Mutating a minibinder against a Fusobacterium OmpH family protein

Target, an OmpH family outer membrane protein from Fusobacterium: MKKIVLLVFFILEIFSYASNKITTVDEGFLINNYEKTKKYNFLLEEKKRYLEEKYSLNFNDNVEELRKNEEYLEYEKLREEYVREIKSDVEWVMFLTCEEEFLFDKRLVLFGKTKDISKKTLKNLNKIYKFENQFKNFDKNKNLETLV

Starting binder, 73 residues in three helices: MLSEEEREFLLKLFKNAKKRLEKRIMKASSLRSVEARVDMMLLVAVEENIPKIEAGEYTKEDFEKLKEFAERV

Co-folded model of the target and the binder:
């Protein structure tokens, strides 16, 4: 067998190993399609309408005018807490879903095919949310049975 | 392809793993703890694999990996 054929085979193995698809995820897609995000946005909208009605706040006003109201400051704090929780959920589920050492945001890849785990990660996120709700409701029902 | 006996054995292991995970999650002091979050992710994996094992999607090569996973959970 010619040495050239062995060298080409060796180079192909290196390129095949080096050309393994990088793993990507679209974090914005995850955040926006996560069912908890939808729930929390609904809760924030309810709080906003409550504040607009009870305290005559106009959320189109200058933020500095809105921040003079202590209830608006609590709304901001709640919104920040929701954002942190959602980001934490997305980050740890991305970490546990990725089987590779590196994970890149899909928007950072201009060319080439990638192993995109966005849909799988979203599926895991929403299943985890479903479990959280199921186990939270189980614990609540258990406590009610104890009081009866 | 896995035999019927091998599939039934794996299904028993996975159903037992599901029960262990559910019990651990129910006993967790917080659903936000690292341990509970990992257990919920493991539960996702267990529930996903039960129908795949039933459908015969796995081969003889997969048997030991699935067995080890289900036993360790």
């Amino acid at each position: 067998m010619k040495k050239i054929v062995l060298l080409v085979f060796f180079i192909l193995e290196i390129f095949s190993y080096a050309s393994n698809k990088i793993t990507t995820v679209d974090e914005g897609f995850l955040i926006n399609n996560y069912e908890k995000t939808k729930k929390y946005n609904f809760l924030l909208e309810e709080k906003k309408r409550y504040l607009e009605e009870k305290y005559s706040l106009n959320f189109n006003d200058n933020v500095e005018e809105l921040r003079k109201n202590e209830e608006y400051l609590e709304y901001e704090k709640l919104r920040e807490e929701y954002v942190r929780e959602i980001k934490s959920d997305v980050e740890w589920v991305m970490f546990l879903t990725c089987e590779e050492e590196f994970l890149f945001d899909k928007r950072l890849v201009l060319f080439g095919k990638t192993k995109d785990i966005s849909k799988k990660t979203l599926k895991n996120l929403n299943k985890i949310y479903k479990f959280e709700n199921q186990f939270k409701n189980f614990d609540k029902n258990k406590n009610l049975e104890t009081l009866v | 392809m896995l035999s019927e006996e091998e599939r039934e054995f794996l299904l028993k292991l996975f159903k037992n793993a599901k029960k262990r995970l559910e019990k651990r999650i129910m006993k967790a002091s917080s659903l936000r703890s690292v341990e509970a979050r990992v257990d919920m992710m493991l539960l996702v994996a267990v529930e996903e694999n039960i129908p795949k094992i039933e459908a015969g999607e796995y081969t003889k090569e997969d048997f030991e990996k699935l067995k080890e996973f289900a036993e360790r959970v």

The site lay on the target's helices. Target W92, L96, I128, F131, F135 and F138 offered a hydrophobic surface, accompanied by acidic residues (E85, D89, E132) and lysines (K120, K123, K127). The binder met it with helix 2, the end of helix 1 and the loop between them. All structures and effects on binding described here came from a predictive model, and none was measured at the bench. Each variant was made from the incumbent, the best design up to that point, and compared with it.

Variant 1 changed I to L at position 25, in helix 1, where the isoleucine rested against target F135. The calculation favored the mutation, and the variant became the incumbent. L25 lay against the same ring. Leucine generally suits a helix better than beta-branched isoleucine, which may have helped, but the contacts did not explain the gain.

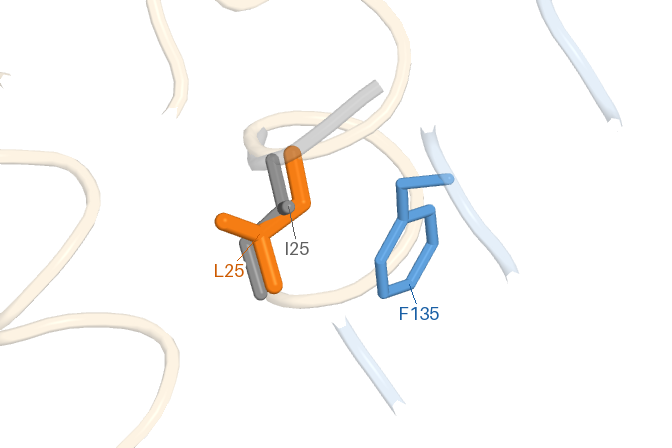
I to L at position 25 beside target F135, with the old binder laid onto the new pose, the old side chain gray, the new one orange and the target residue blue. Here and below, any dashes link polar atoms that lie close in one sampled model; the discussion ignores those that don't recur across predictions.

Variant 2 combined M to R at position 26 with M to F at position 41. In helix 1, M26 had touched target F135 and F138; in helix 2, M41 had touched target W92, L96, N124 and I128. Predicted affinity increased, and both mutations were carried forward. R26 kept the methionine's partners, F41 settled against target L96, T97 and I128, and binder V34 gained contact with target W92. A rigid phenyl ring may have filled the hydrophobic patch better, and arginine can lie along aromatic rings, but neither mutation could be credited alone.

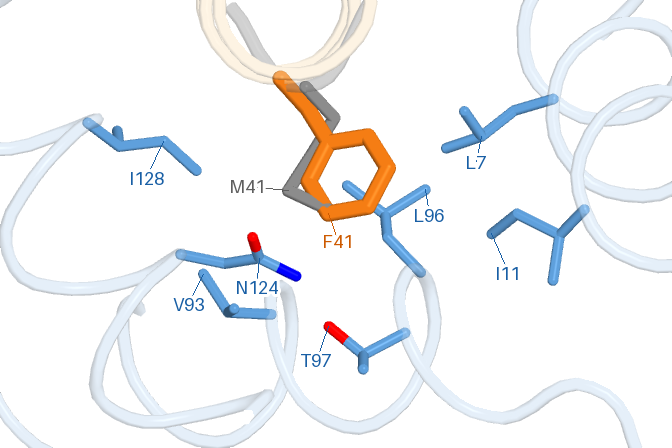
M to F at position 41, with target residues including L96, T97, N124 and I128.

Variant 3 changed R to S at position 32, in the loop. The arginine had formed salt bridges with target E85, D89 and E132, while sitting near the like charge of target K36. The result was a predicted loss. S32 made no lasting contact with the target, suggesting that reaching the acidic cluster was worth more than relieving any repulsion from the lysine.

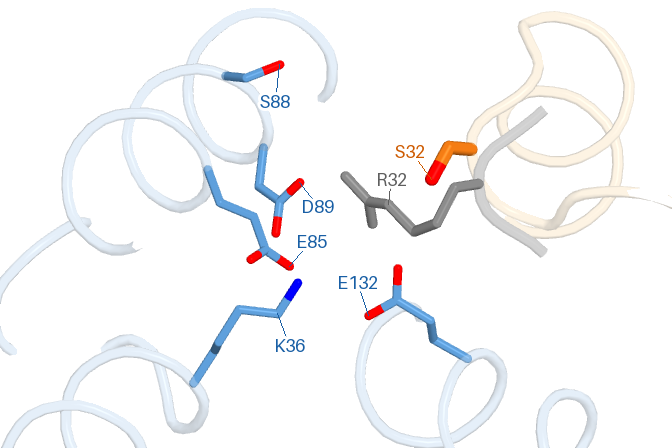
R to S at position 32, with target K36, E85, S88, D89 and E132.

Variant 4 carried L to A at position 25, R to Q at position 37, E to Q at position 48 and K to R at position 52. L25 had touched target F135, and R37 had hydrogen-bonded to target S88 while leaning on target W92. E48 by now paired with target K123 and K127, and K52 had no regular partner. The calculation strongly disfavored the variant and could not place it reliably on the target. Less hydrophobic surface and the removal of interface charges were plausible causes, though their shares could not be separated.

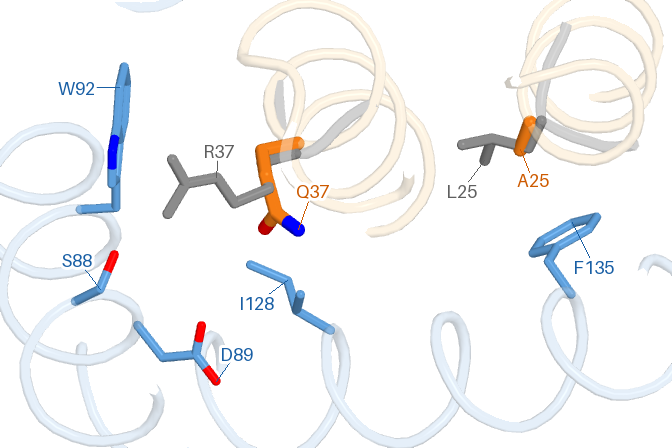
R to Q at position 37 and L to A at position 25, laid onto the earlier design's pose, with target S88, D89, W92, I128 and F135.

Variant 5 introduced R to V at position 24, V to T at position 38, D to I at position 39 and L to D at position 43. V38 had touched target I4 and L43 had lain against target F131 and F135; the other two had no consistent contact. Predicted affinity decreased sharply, and no dependable binding arrangement emerged. D43 was a likely contributor, since burying a carboxylate against phenyl rings strips its water without supplying a polar partner.

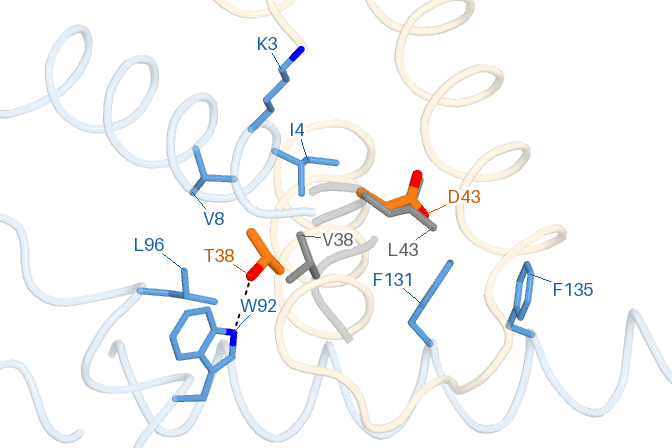
V to T at position 38 and L to D at position 43, with target residues including I4, W92, F131 and F135.

Variant 6 comprised R to Q at position 26, R to K at position 32, F to I at position 41 and V to F at position 73. R26 had touched target F135 and F138, R32 the acidic cluster, and F41 target L96, T97 and I128, while V73 had no steady partner. This variant was far inferior by the score. Yet Q26 kept both aromatic neighbors, K32 kept the salt bridges while losing the packing against target E85, and I41 exchanged target T97 for N124. F73 remained unengaged. Looser packing at positions 32 and 41 was possible, but such modest changes hardly accounted for the size of the loss.

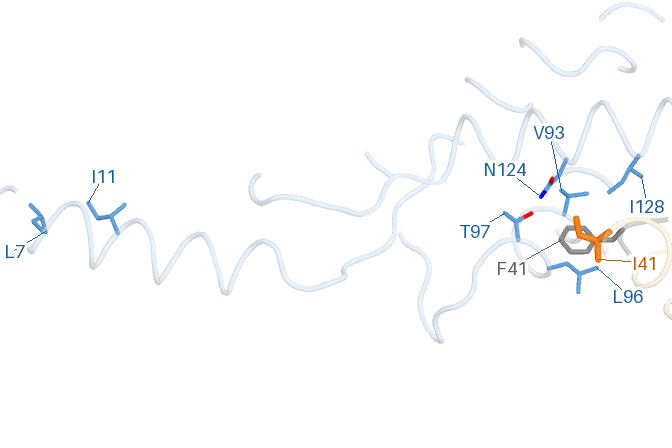
F to I at position 41, with target residues including V93, L96, T97, N124 and I128.

Variant 7 changed E to V at position 47, in helix 2, where the glutamate lay against target F131. The mutation was expected to reduce affinity. V47 only grazed the ring, and the binder shifted. The longer glutamate apparently supplied a reach that valine, although more hydrophobic, lacked.

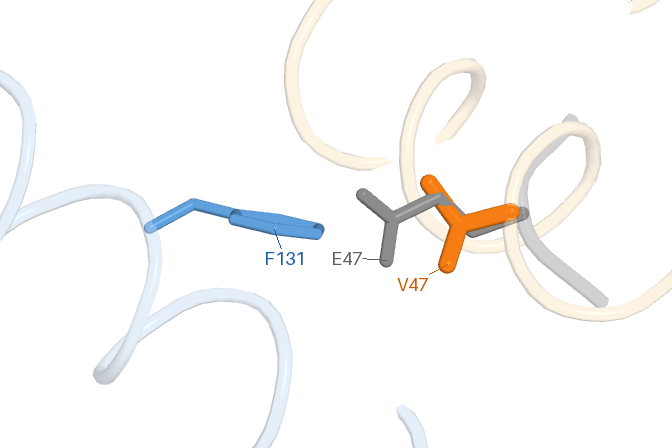
E to V at position 47 beside target F131.

Variant 8 carried F to A at position 41, L to A at position 43, K to T at position 65 and F to Y at position 69. F41 had contacted target L96, T97 and I128, and L43 target F131 and F135. In helix 3, K65 and F69 had brushed target I14 and F10, respectively. A large predicted loss followed. A41 touched only target L7 and A43 only target F131; binder V34 lost target W92, and binder E48 lost its bridge to target K123.

New contacts did form: T65 with target F9, Y69 with target L6 and F10, and binder V38, V44 and A45 with target W92, I128 and F10, respectively. These seemingly could not make up for trimming two large side chains at the center of the interface.

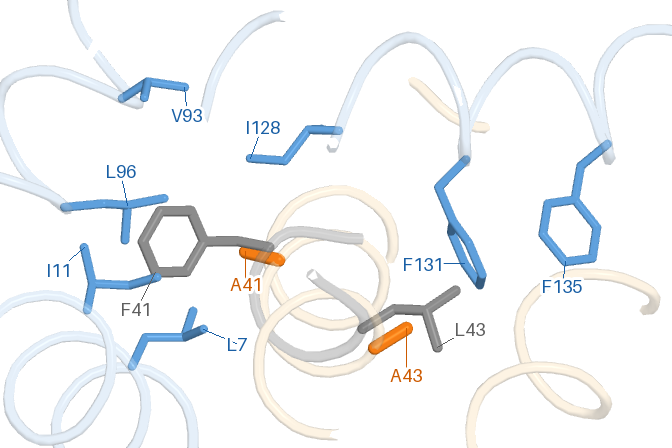
F to A at position 41 and L to A at position 43, with target residues including L7, L96, I128, F131 and F135.

Variant 9 combined E to M at position 22, M to K at position 40, V to Y at position 44 and R to F at position 72. E22 had touched target F135, M40 target I128, F131 and E132, and V44 target K127 and F131. R72 had no stable contact. Predicted affinity decreased greatly, and the binder's placement became uncertain. A charge at position 40 or a bulky ring at position 44 could have kept helix 2 from seating.

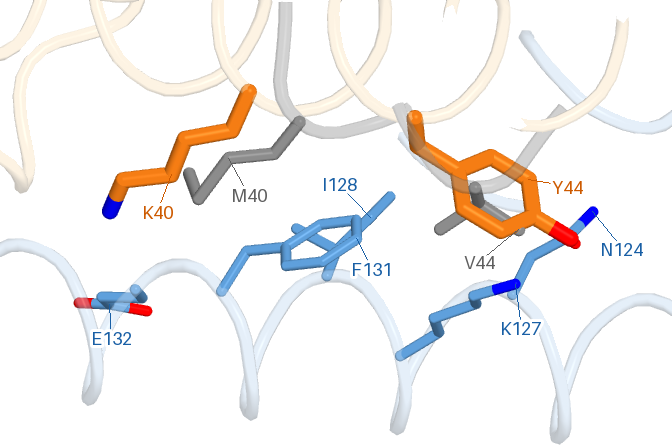
V to Y at position 44 and M to K at position 40, with target N124, K127, I128, F131 and E132.

Variant 10 made R to K at position 26, M to K at position 40, V to I at position 44 and R to A at position 72. R26 had rested on target F135 and F138, M40 and V44 had both adjoined target F131, and R72 had been unengaged. It was heavily disfavored by the calculation. K26 kept the old contacts, as did K40, which added a salt bridge to target E132. I44 extended to target N124 and I128, A72 skimmed target L7, and binder F41 lost target I128. The bridge may not have repaid the cost of partly burying a lysine, or I44 may have crowded the interface.

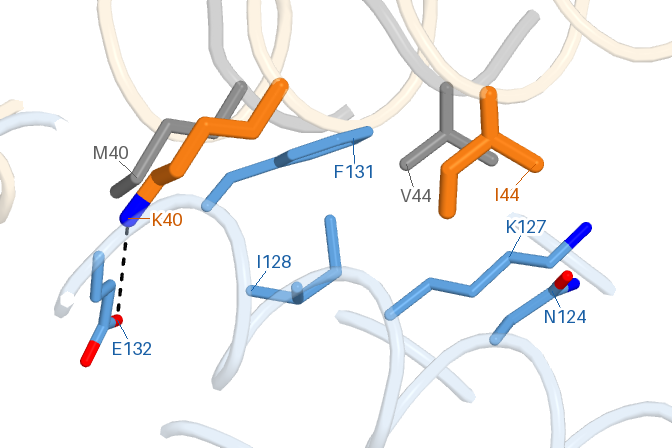
V to I at position 44 and M to K at position 40, with target N124, K127, I128, F131 and E132.

Variant 11 changed M to L at position 40, which faced target I128, F131 and E132. Predicted affinity was essentially unchanged, and the incumbent stayed. L40 kept those neighbors, while binder R37 gained a hydrogen bond to the backbone of target S88 and binder V44 reached target I128. Either hydrophobic side chain appeared to serve here.

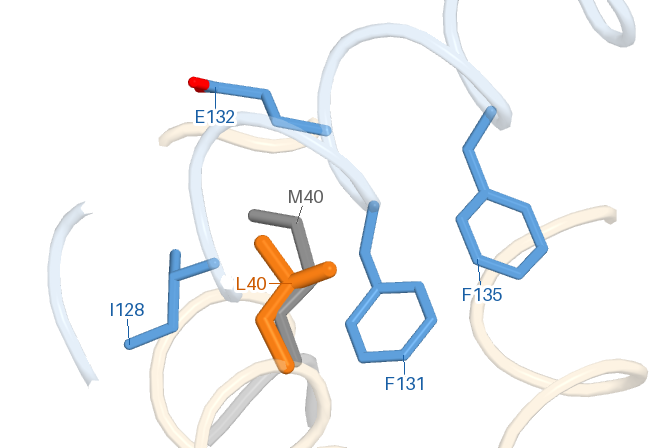
M to L at position 40, with target I128, F131, E132 and F135.

Variant 12 changed E to D at position 48, the helix 2 partner of target K123 and K127. The calculation had no clear preference, so E48 was retained. Aspartate formed the same salt bridges, probably because the flexible lysines could accommodate a shorter acid.

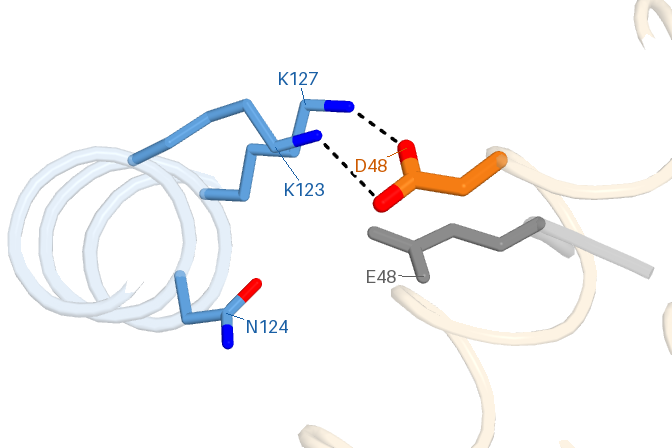
E to D at position 48, with target K123, N124 and K127.

Variant 13 changed K to R at position 67, a helix 3 residue without a regular target contact. It was about level by the score and was not kept. R67 likewise found no partner, consistent with a conservative exchange away from the interface.

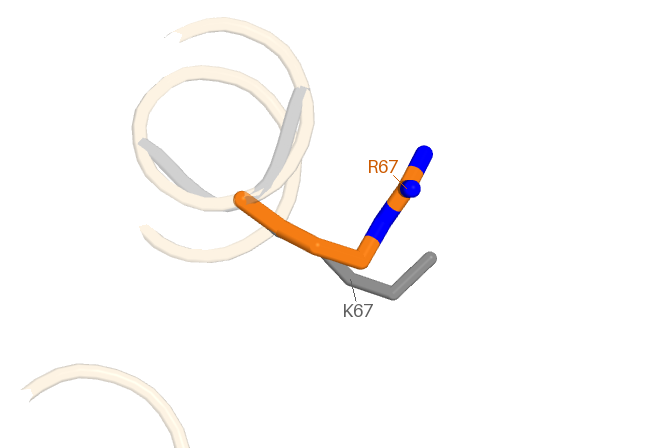
K to R at position 67, with the old binder laid onto the new pose and no target residue near enough to draw.

Variant 14 paired F to E at position 9, in helix 1, with P to A at position 51, in helix 2. Neither old residue had engaged the target steadily. There was no appreciable predicted gain or loss, and the incumbent stood. The new residues also stayed out of contact, which probably explained why such different chemistry was tolerated.

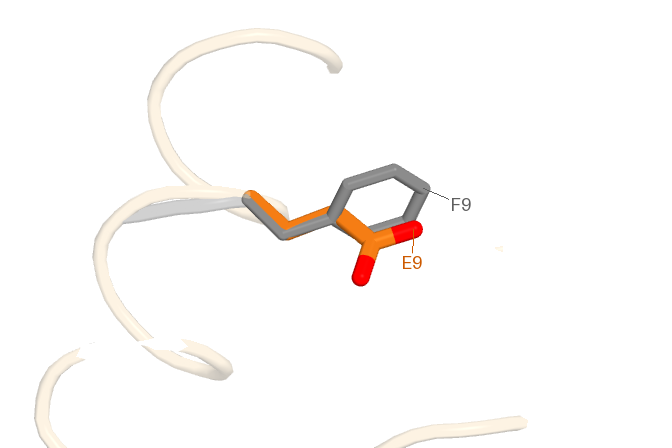
F to E at position 9, with the old binder laid onto the new pose and no target residue within drawing range.

Variant 15 carried R to N at position 24, L to Y at position 31, V to W at position 44 and F to E at position 69. Loop residue L31 had nestled against target E132, F135 and K136, and V44 against target K127 and F131. F69 had grazed target F10, and R24 had no steady partner. The set was expected to reduce affinity substantially. The binder adopted a different pose, in which N24 touched target E101 and the other new residues made no lasting contact. Large rings at positions 31 and 44 may not have fitted the original arrangement.

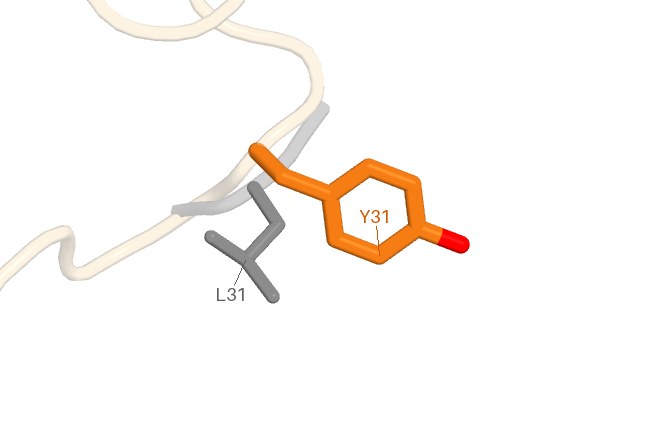
L to Y at position 31, with the old binder laid onto the new pose and no target residue close enough to show.

Variant 16 combined L to I at position 31 with L to K at position 43. L31 had touched target E132, F135 and K136, and L43 target F131 and F135. The predicted loss was large, with no trustworthy pose to inspect. As with aspartate earlier, a charge at position 43 probably suited the aromatic surface poorly, although the altered branching at position 31 could also have mattered.

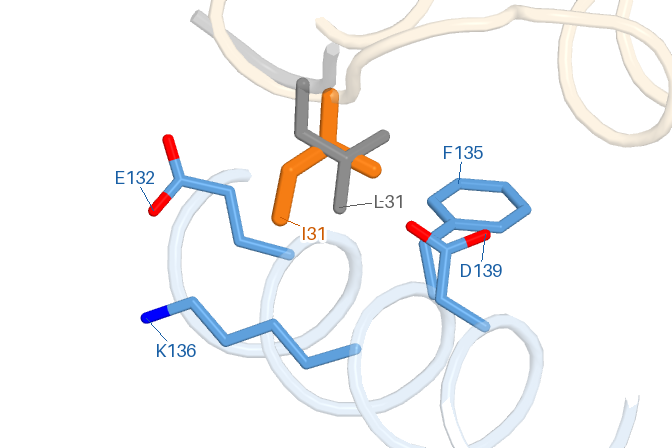
L to I at position 31, with target E132, F135, K136 and D139.

Variant 17 carried M to L at position 40, L to Y at position 43, A to Q at position 45 and F to Y at position 63. M40 had touched target I128, F131 and E132, and L43 target F131 and F135; A45 and F63 had no consistent contact. The variant was superior by the score and became the incumbent. In a shifted pose, L40 added target F135, Y43 lay against target F131 and F135, and Q45 hydrogen-bonded to target N124. Y63 remained unengaged, while binder V44 and E48 gained packing against target I128 and K127, respectively. Aromatic packing and the new hydrogen bond were plausible reasons. L40 had been neutral alone, and the other mutations were not isolated.

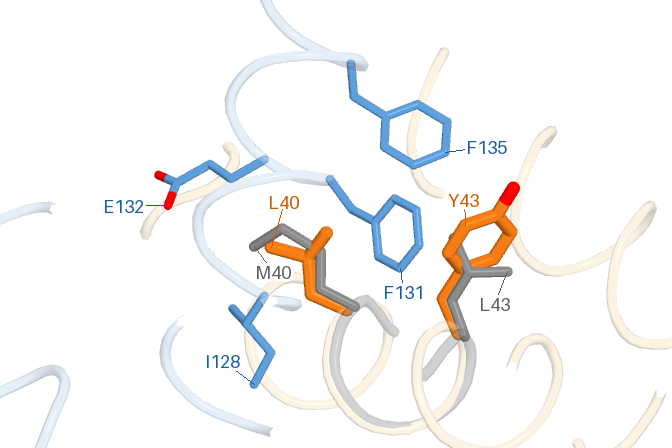
M to L at position 40 and L to Y at position 43, with target I128, F131, E132 and F135.

Variant 17 was the best design overall, strongly favored over the start by the calculation and with a confidently predicted interface. It had acquired L25, R26, L40, F41, Y43, Q45 and Y63.

Final binder: MLSEEEREFLLKLFKNAKKRLEKRLRKASSLRSVEARVDLFLYVQVEENIPKIEAGEYTKEDYEKLKEFAERV

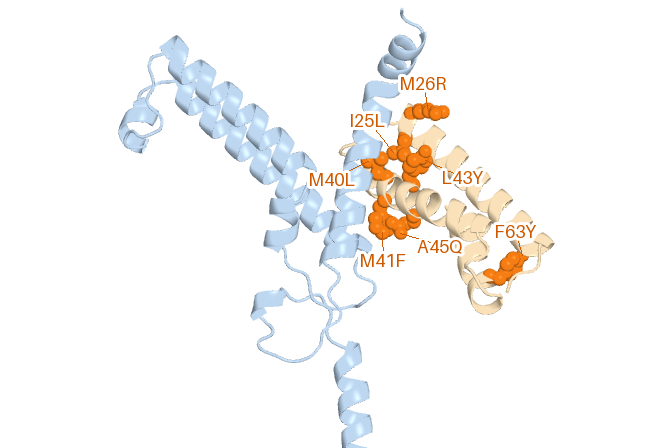
The whole final complex, with the target pale blue, the binder pale orange and the side chains that differ from the start as orange spheres.

The predictions favored a binder whose helix 2 covered the target's hydrophobic surface with uncharged side chains: methionine or leucine at position 40, phenylalanine at 41, leucine or tyrosine at 43 and a compact valine at 44. Binder E22, L25, R26 and L31 surrounded target F135, and binder V34 and R37 covered target W92. Around this core, the favored design had arginine at 32 for the target's acidic cluster, glutamate at 47 reaching target F131, and hydrogen bonds from binder R37 and Q45 to target S88 and N124. Either acid at 48 served target K123 and K127.

The calculation disfavored serine at binder position 32 and valine at 47, each tested alone. Evidence from combined mutations, and therefore less certain, argued against charges at 40 or 43, smaller side chains at 41, alanine at 43, larger residues at 44 and replacement of L31. Changes away from the interface, at 9, 51 and 67, made little predicted difference, and added contacts did not by themselves ensure a predicted gain.